A binder for this site on a nodulation protein from the Rhizobium/Agrobacterium group had to pair with a helical surface rich in carboxylates while also covering the aromatic and aliphatic side chains among them. The starting design was an 85-residue minibinder. All structures and binding verdicts here came from computation, not from experiment.

Target: MSIVGRLISRFPHRELPIRRLLAQSAEFRAVCADYEEALAAMRHWQATNCDAKAKEYGAFASELEAEIVRMLDLSTEPKP

Starting design: MSEREEARELIERLEELIARAAERGAPEIDRAAEEAREAIERARRGLEGDYDLDNIVLRLARHVRKLELLIEGHDEEVEEARRAQ

Here is the predicted structure of the unmutated complex.
Amino acid sequence: MSIVGRLISRFPHRELPIRRLLAQSAEFRAVCADYEEALAAMRHWQATNCDAKAKEYGAFASELEAEIVRMLDLSTEPKP
Amino acid sequence: MSEREEARELIERLEELIARAAERGAPEIDRAAEEAREAIERARRGLEGDYDLDNIVLRLARHVRKLELLIEGHDEEVEEARRAQ
């Protein structure tokens, strides 16, 4: 599943701001890439039975998801 | 502690992590260290103003955490391989 597909699945009412930020913001693309890598690392450590490290990557992925949500929210707020 | 001071401390921490990253010689860690160097340069330019300091701190903290996890994971895999011998 692509990062676009994953984000739209998680936030189905945010498709336009997701596509807009992916096109316009190198920082948003970087955070999304880190999010995908953190999820993959979590699965890697789960597969090797290193639960502590898997939990750490899971927590990092949650932090990155929160940052993604914050960036989406800021992109839709009026600015003075 | 001010956000400006926090950002400076995070830059110092990142520089330490980049040095530790170089000792591992792992391609994934080397790429993350290069991203961290770019983040430091962006942060230093941003710190010349008073604009968007909370974003600077968040970005720096993200790179710190990423390098910490990668270095720790690398060291764990090396230790696991040693125990398997």

The binder made its contacts mainly through helix 3. Its Arg59, Arg62, Arg65 and Lys66 faced acidic residues, its Leu69 lay against aromatic rings, and its Glu76 and Glu77 reached the target's Trp45. Each step was compared with the reference, the best design up to that point, which was initially the starting design.

Step 1 combined K66R and L69G, and was predicted to be severely damaging. The binder's Lys66 had formed salt bridges with the target's Asp34 and Glu37, while its Leu69 had rested against the target's Glu56, Tyr57 and Phe60. The variant could not be placed with confidence. Arginine kept the charge, but glycine removed a hydrophobic side chain and tends to destabilize helices.

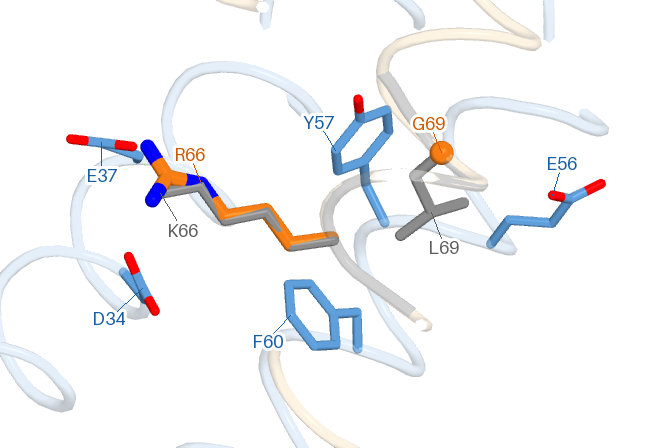
K66R and L69G, laid onto the reference pose near the target's Asp34, Glu37, Tyr57 and Phe60, with old side chains gray, new ones orange and target residues blue. These views use one predicted model apiece and draw its polar contacts as dashes; some don't hold up in repeat predictions, and the text doesn't count them.

Step 2, R59H with K66A, was expected to give a far weaker binder. The binder's Arg59 had paired with the target's Glu27. Histidine is mostly neutral and alanine has neither lysine's charge nor its reach, so lost ion pairs may explain why no reliable pose emerged.

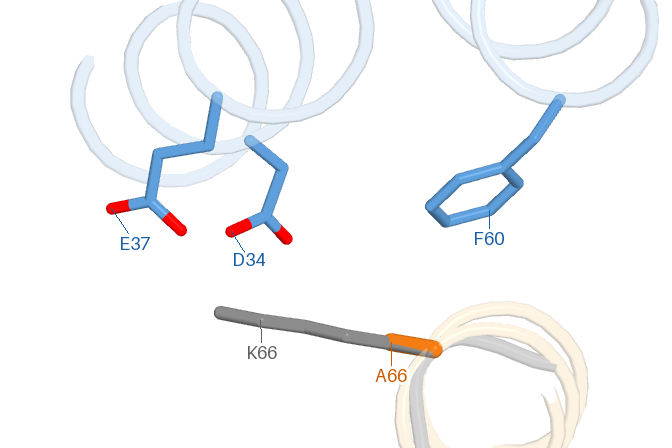
K66A, laid onto the reference pose beside the target's Asp34, Glu37 and Phe60.

In step 3, E35S and L70Y were predicted to be damaging. Serine removed a binder carboxylate near the target's Asp34. The binder's Leu70 had only grazed the target's Tyr57, whereas tyrosine lay against that ring and hydrogen-bonded to the target's Glu37. Losses elsewhere may have outweighed these gains: the binder's Arg59 no longer packed against the target's Glu27, and its Arg65 lost a salt bridge to the target's Glu56.

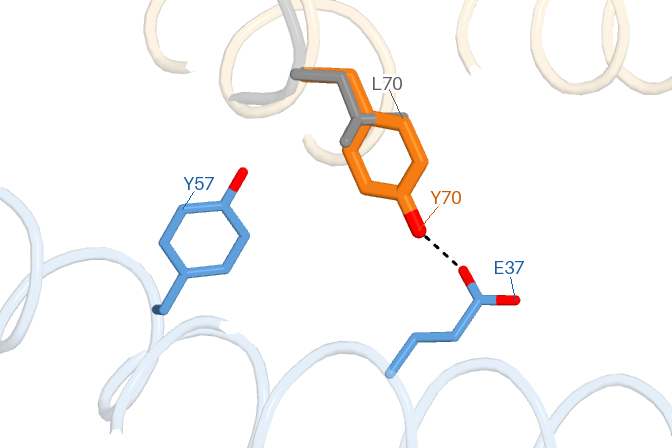
L70Y with the target's Glu37 and Tyr57.

The R59H and R65N variant of step 4 was expected to bind much more weakly. The binder's His59 hydrogen-bonded to the target's Glu27, and its Asn65 did so to the target's Glu63 while staying against Phe60. Both arginine salt bridges were gone, however, suggesting that neutral hydrogen bonds were poor substitutes on this acidic surface.

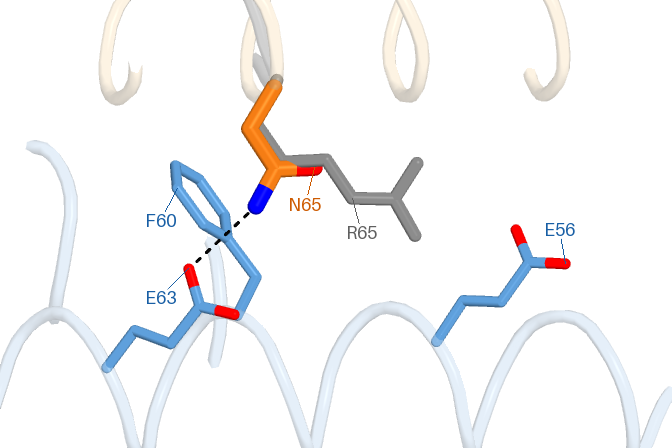
R65N with the target's Glu56, Phe60 and Glu63.

Step 5 introduced R42E and L69F, a pair predicted to be highly damaging. No dependable pose was found. The binder's Arg42 had only brushed the target's Glu27, but glutamate there could repel it, and a rigid phenyl ring may not have fitted the space that leucine had filled.

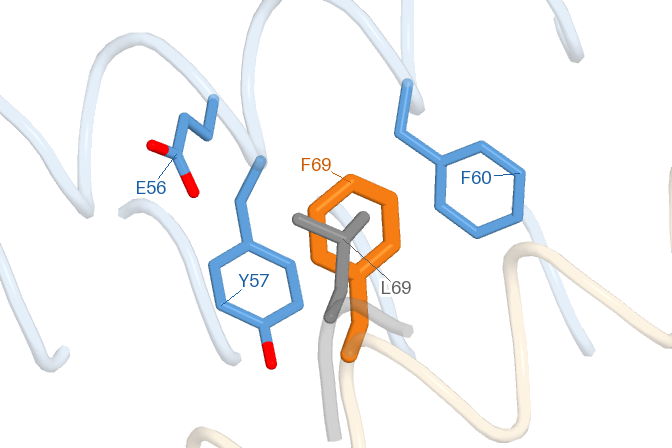
L69F with the target's Glu56, Tyr57 and Phe60.

With L70D and G73I, step 6 was expected to yield a much weaker binder. The binder's Leu70 had lightly touched the target's Tyr57, and its Gly73 the target's Trp45 and Lys53. The new arrangement was uncertain. Aspartate added negative charge toward an acidic face, and branched isoleucine may have crowded a close approach.

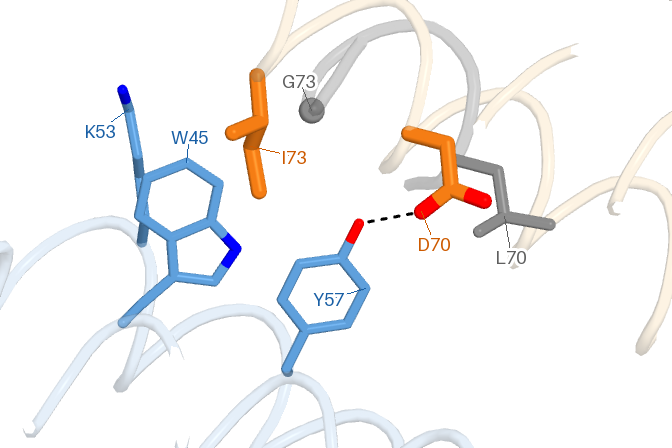
G73I and L70D with the target's Trp45, Lys53 and Tyr57.

Step 7 paired R59N with R62H and was predicted to be very damaging. The binder's Arg62 had bridged the target's Glu27, Asp34 and Glu67 while lying across Phe60 and Leu64. Histidine kept that packing but offered only hydrogen bonds to Asp34 and Glu67. The pose also shifted, taking the binder's residue 59 from the target's Glu27 to Phe60. The arginines had probably helped to fix the helix's position.

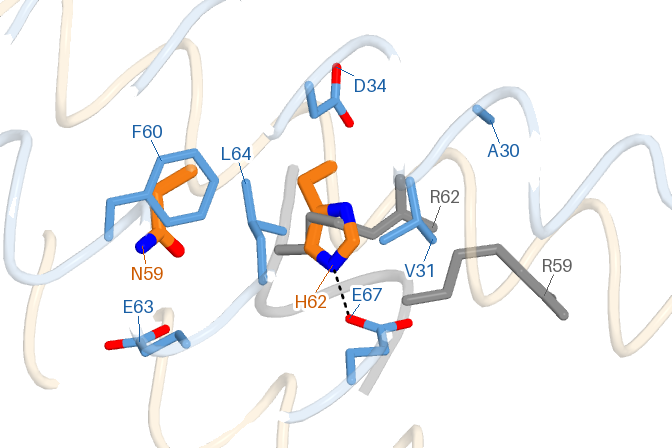
R62H and R59N with the target's Asp34, Phe60, Leu64 and Glu67.

A far weaker binder was expected from R65Y and L70F in step 8. The binder's Arg65 had both paired with the target's Glu56 and covered Phe60. Tyrosine could not supply the charge, and phenylalanine added bulk near the target's Tyr57, but without a trustworthy pose the cause remained open.

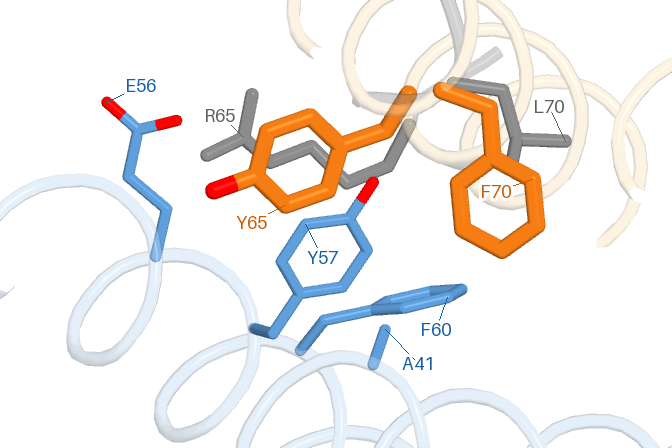
R65Y and L70F with the target's Glu56, Tyr57 and Phe60.

Step 9, R65Q with L69Q, was predicted to be strongly damaging. Both original side chains had lain against the target's Phe60. Glutamine removed the charge from one and made the other polar, which plausibly explained the lack of a settled pose.

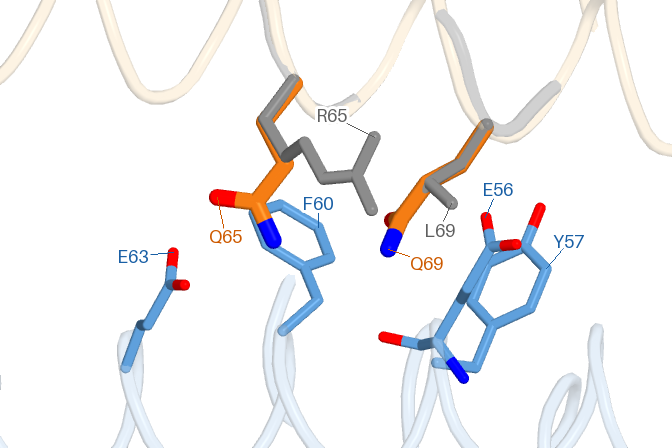
L69Q and R65Q, laid onto the reference pose near the target's Glu56, Tyr57, Phe60 and Glu63.

In step 10, R65Q accompanied L69Y, and the expected result was a much weaker binder. The pose was again unresolved. Small, polar and aromatic replacements for the binder's Leu69 had now all fared badly, hinting at a need for leucine's shape, although each had come with a second change.

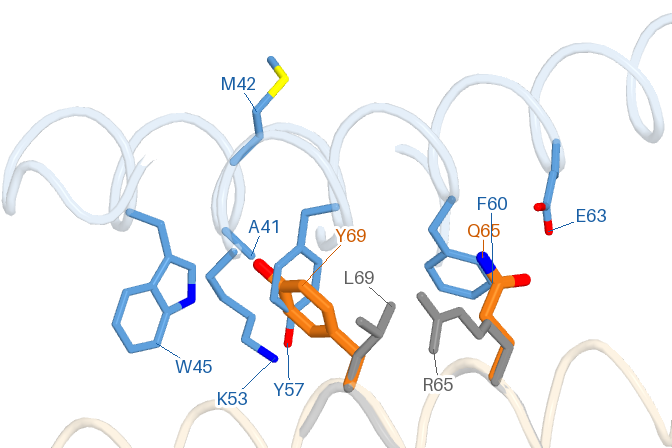
L69Y and R65Q, laid onto the reference pose near the target's Trp45, Lys53, Tyr57 and Phe60.

The changes of step 11, R62D and L69F, were predicted to be severely damaging. Aspartate put a negative charge where the binder's Arg62 had sat among the target's Glu27, Asp34 and Glu67. Repulsion could explain the absence of a credible pose, though the loss of the binder's Leu69 may also have contributed.

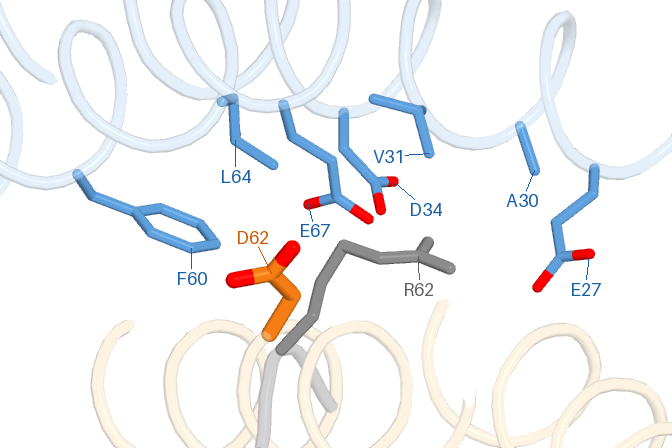
R62D with the target's Glu27, Asp34, Phe60 and Glu67.

Step 12 combined L58R with L70Y and was predicted to be advantageous. The binder's Leu58 had scarcely reached the target's Arg70, whereas arginine packed against it despite their like charges. The binder's Tyr70 again met the target's Glu37 and Tyr57, and its Arg65 again lost the bridge to the target's Glu56. Since L70Y had also appeared in step 3, the different outcome presumably lay in its partner, with added positive charge perhaps suiting the acidic surroundings. Both changes were carried into the new reference.

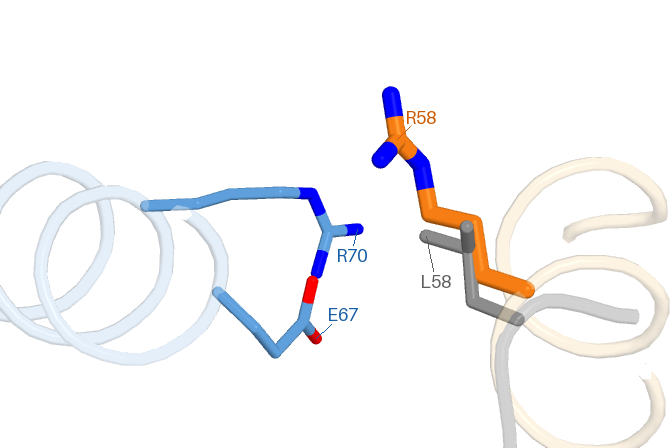
L58R with the target's Glu67 and Arg70.

For step 13, R62M and K66M were expected to produce a far weaker binder. In the reference, the binder's Arg62 paired with the target's Glu27 and Asp34, and its Lys66 also with Asp34. Methionine kept a long, flexible chain without the charge. No convincing pose remained, suggesting that packing alone was insufficient here.

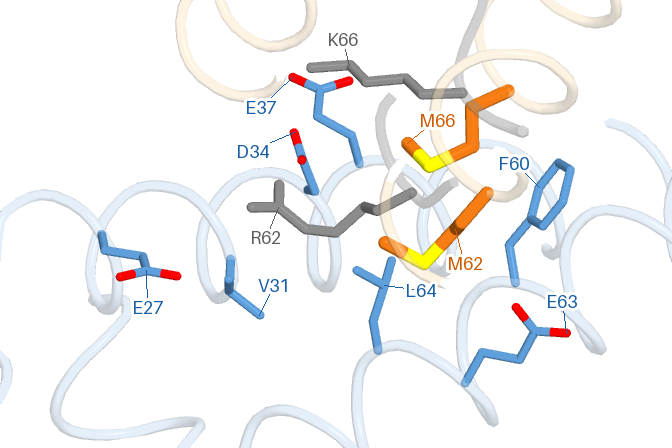
R62M and K66M with the target's Glu27, Asp34, Glu37 and Phe60.

In step 14, R42L and E77R were predicted to be tolerated, with little net effect. The binder's Leu42 made no lasting contact. Its Arg77, like the glutamate before it, hydrogen-bonded to the target's His44 and lay against Trp45, and it added packing against His44. Either charge apparently served beside these rings. The reference was unchanged.

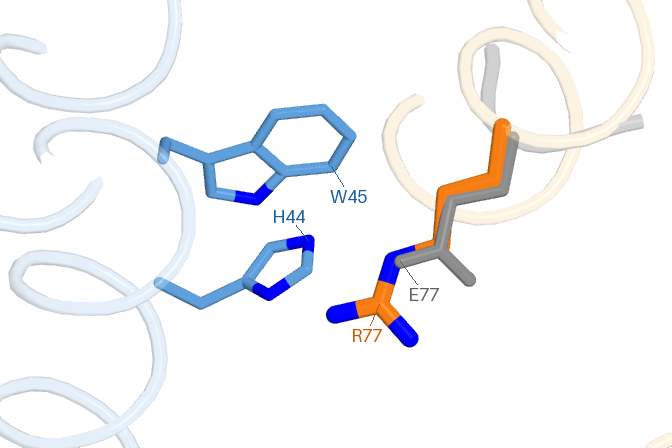
E77R with the target's His44 and Trp45.

Step 15, R65K with E72S, was expected to give a stronger binder. The binder's Arg65 had been left touching only the target's Phe60; lysine kept that contact and formed a salt bridge with the target's Glu63. The binder's Glu72 had paired with the target's Lys53 but sat close to its Glu56. Serine hydrogen-bonded to Lys53 without that repulsion. Either change could have helped, and both entered the reference.

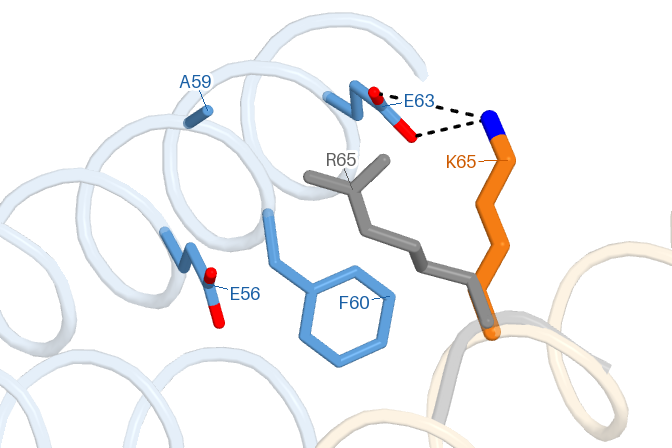
R65K with the target's Glu56, Phe60 and Glu63.

K66L and G73W, in step 16, were predicted to be highly damaging. Leucine could not replace the salt bridges from the binder's Lys66 to the target's Asp34 and Glu37, and tryptophan may have been too large beside the target's Trp45 and Lys53. The variant had no reliable placement.

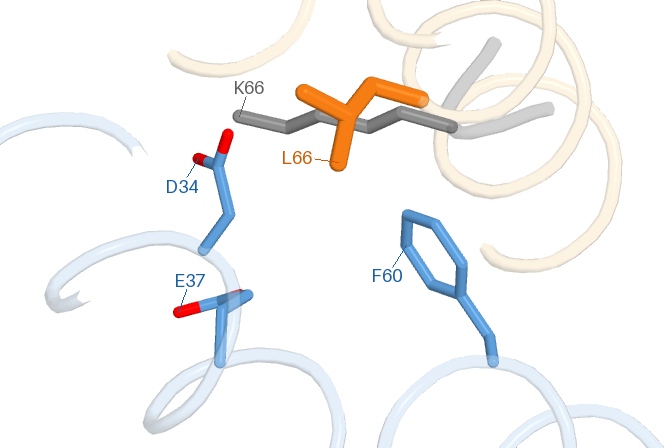
K66L with the target's Asp34, Glu37 and Phe60.

Step 17 brought R59H and S72W, and a weaker binder was expected. The binder's His59 barely reached the target's Glu27, and its Trp72 traded serine's hydrogen bond for packing against the target's Lys53 and Glu56. Although the binder's Tyr70 gained packing against the target's Glu37, hydrogen bonds to the target's Tyr57 and His44 disappeared, as did the binder's Glu76 contact with the target's Trp45. The indole may have displaced this end of the helix.

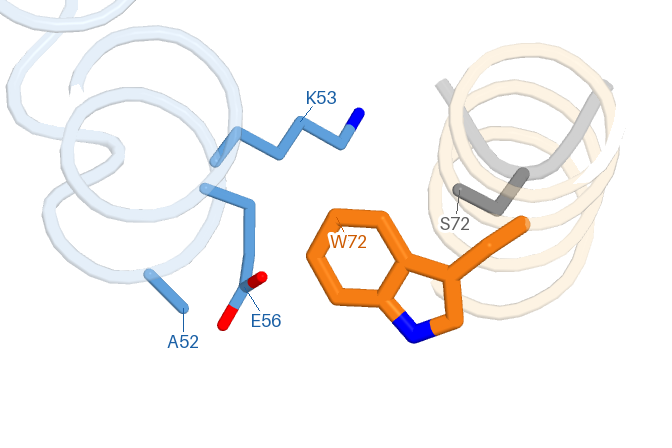
S72W with the target's Ala52, Lys53 and Glu56.

In step 18, R58H and R62K were predicted to be very damaging. In the current reference, the binder's Arg58 formed a salt bridge with the target's Glu67, which histidine hardly touched. The binder's Lys62 kept the bridge to the target's Asp34 but lost the one to Glu27, and packed against Phe60 instead of Val31. Arginine's broad guanidinium group probably spanned these carboxylates better than a single amine could.

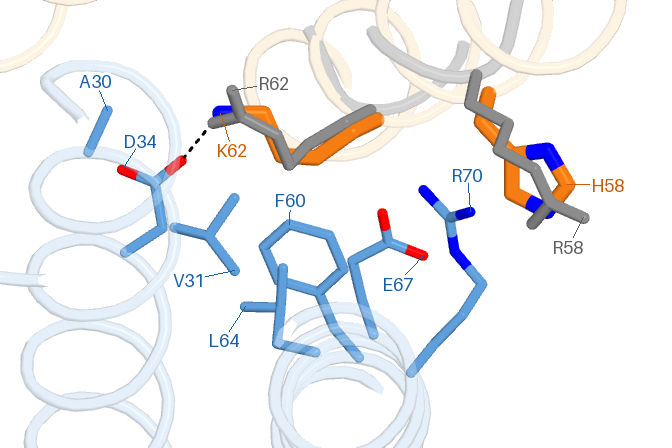
R62K and R58H with the target's Val31, Asp34, Phe60, Glu67 and Arg70.

The best design was that of step 15, carrying L58R, R65K, L70Y and E72S. It had a confidently modelled interface and was expected to be a far stronger binder than the starting design.

Final design: MSEREEARELIERLEELIARAAERGAPEIDRAAEEAREAIERARRGLEGDYDLDNIVRRLARHVKKLELYISGHDEEVEEARRAQ

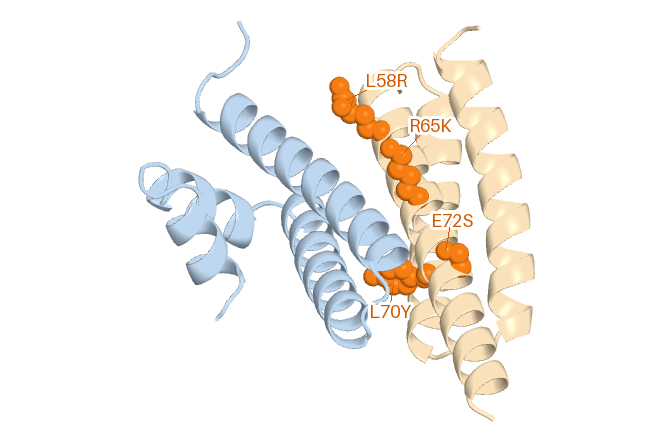
The final complex, with the target pale blue, the binder pale orange and side chains that differ from the start as orange spheres.

The predictions favored a helix that presented long cationic side chains to the target's carboxylates: arginines at binder positions 58, 59 and 62 for Glu67, Glu27 and Asp34, and lysines at 65 and 66 for Glu63, Asp34 and Glu37. They also favored the binder's Leu69 against the target's Tyr57 and Phe60, its Tyr70 beside the target's Glu37 and Tyr57, and a small polar residue at binder position 72 for the target's Lys53. Binder position 77 accepted either glutamate or arginine. They disfavored neutral or acidic replacements in the cationic stretch, even lysine at binder position 62 or arginine at 66, as well as any tested substitute for the binder's Leu69 and bulky residues at its positions 72 and 73. Because every change came in a pair, each of these preferences remained an inference.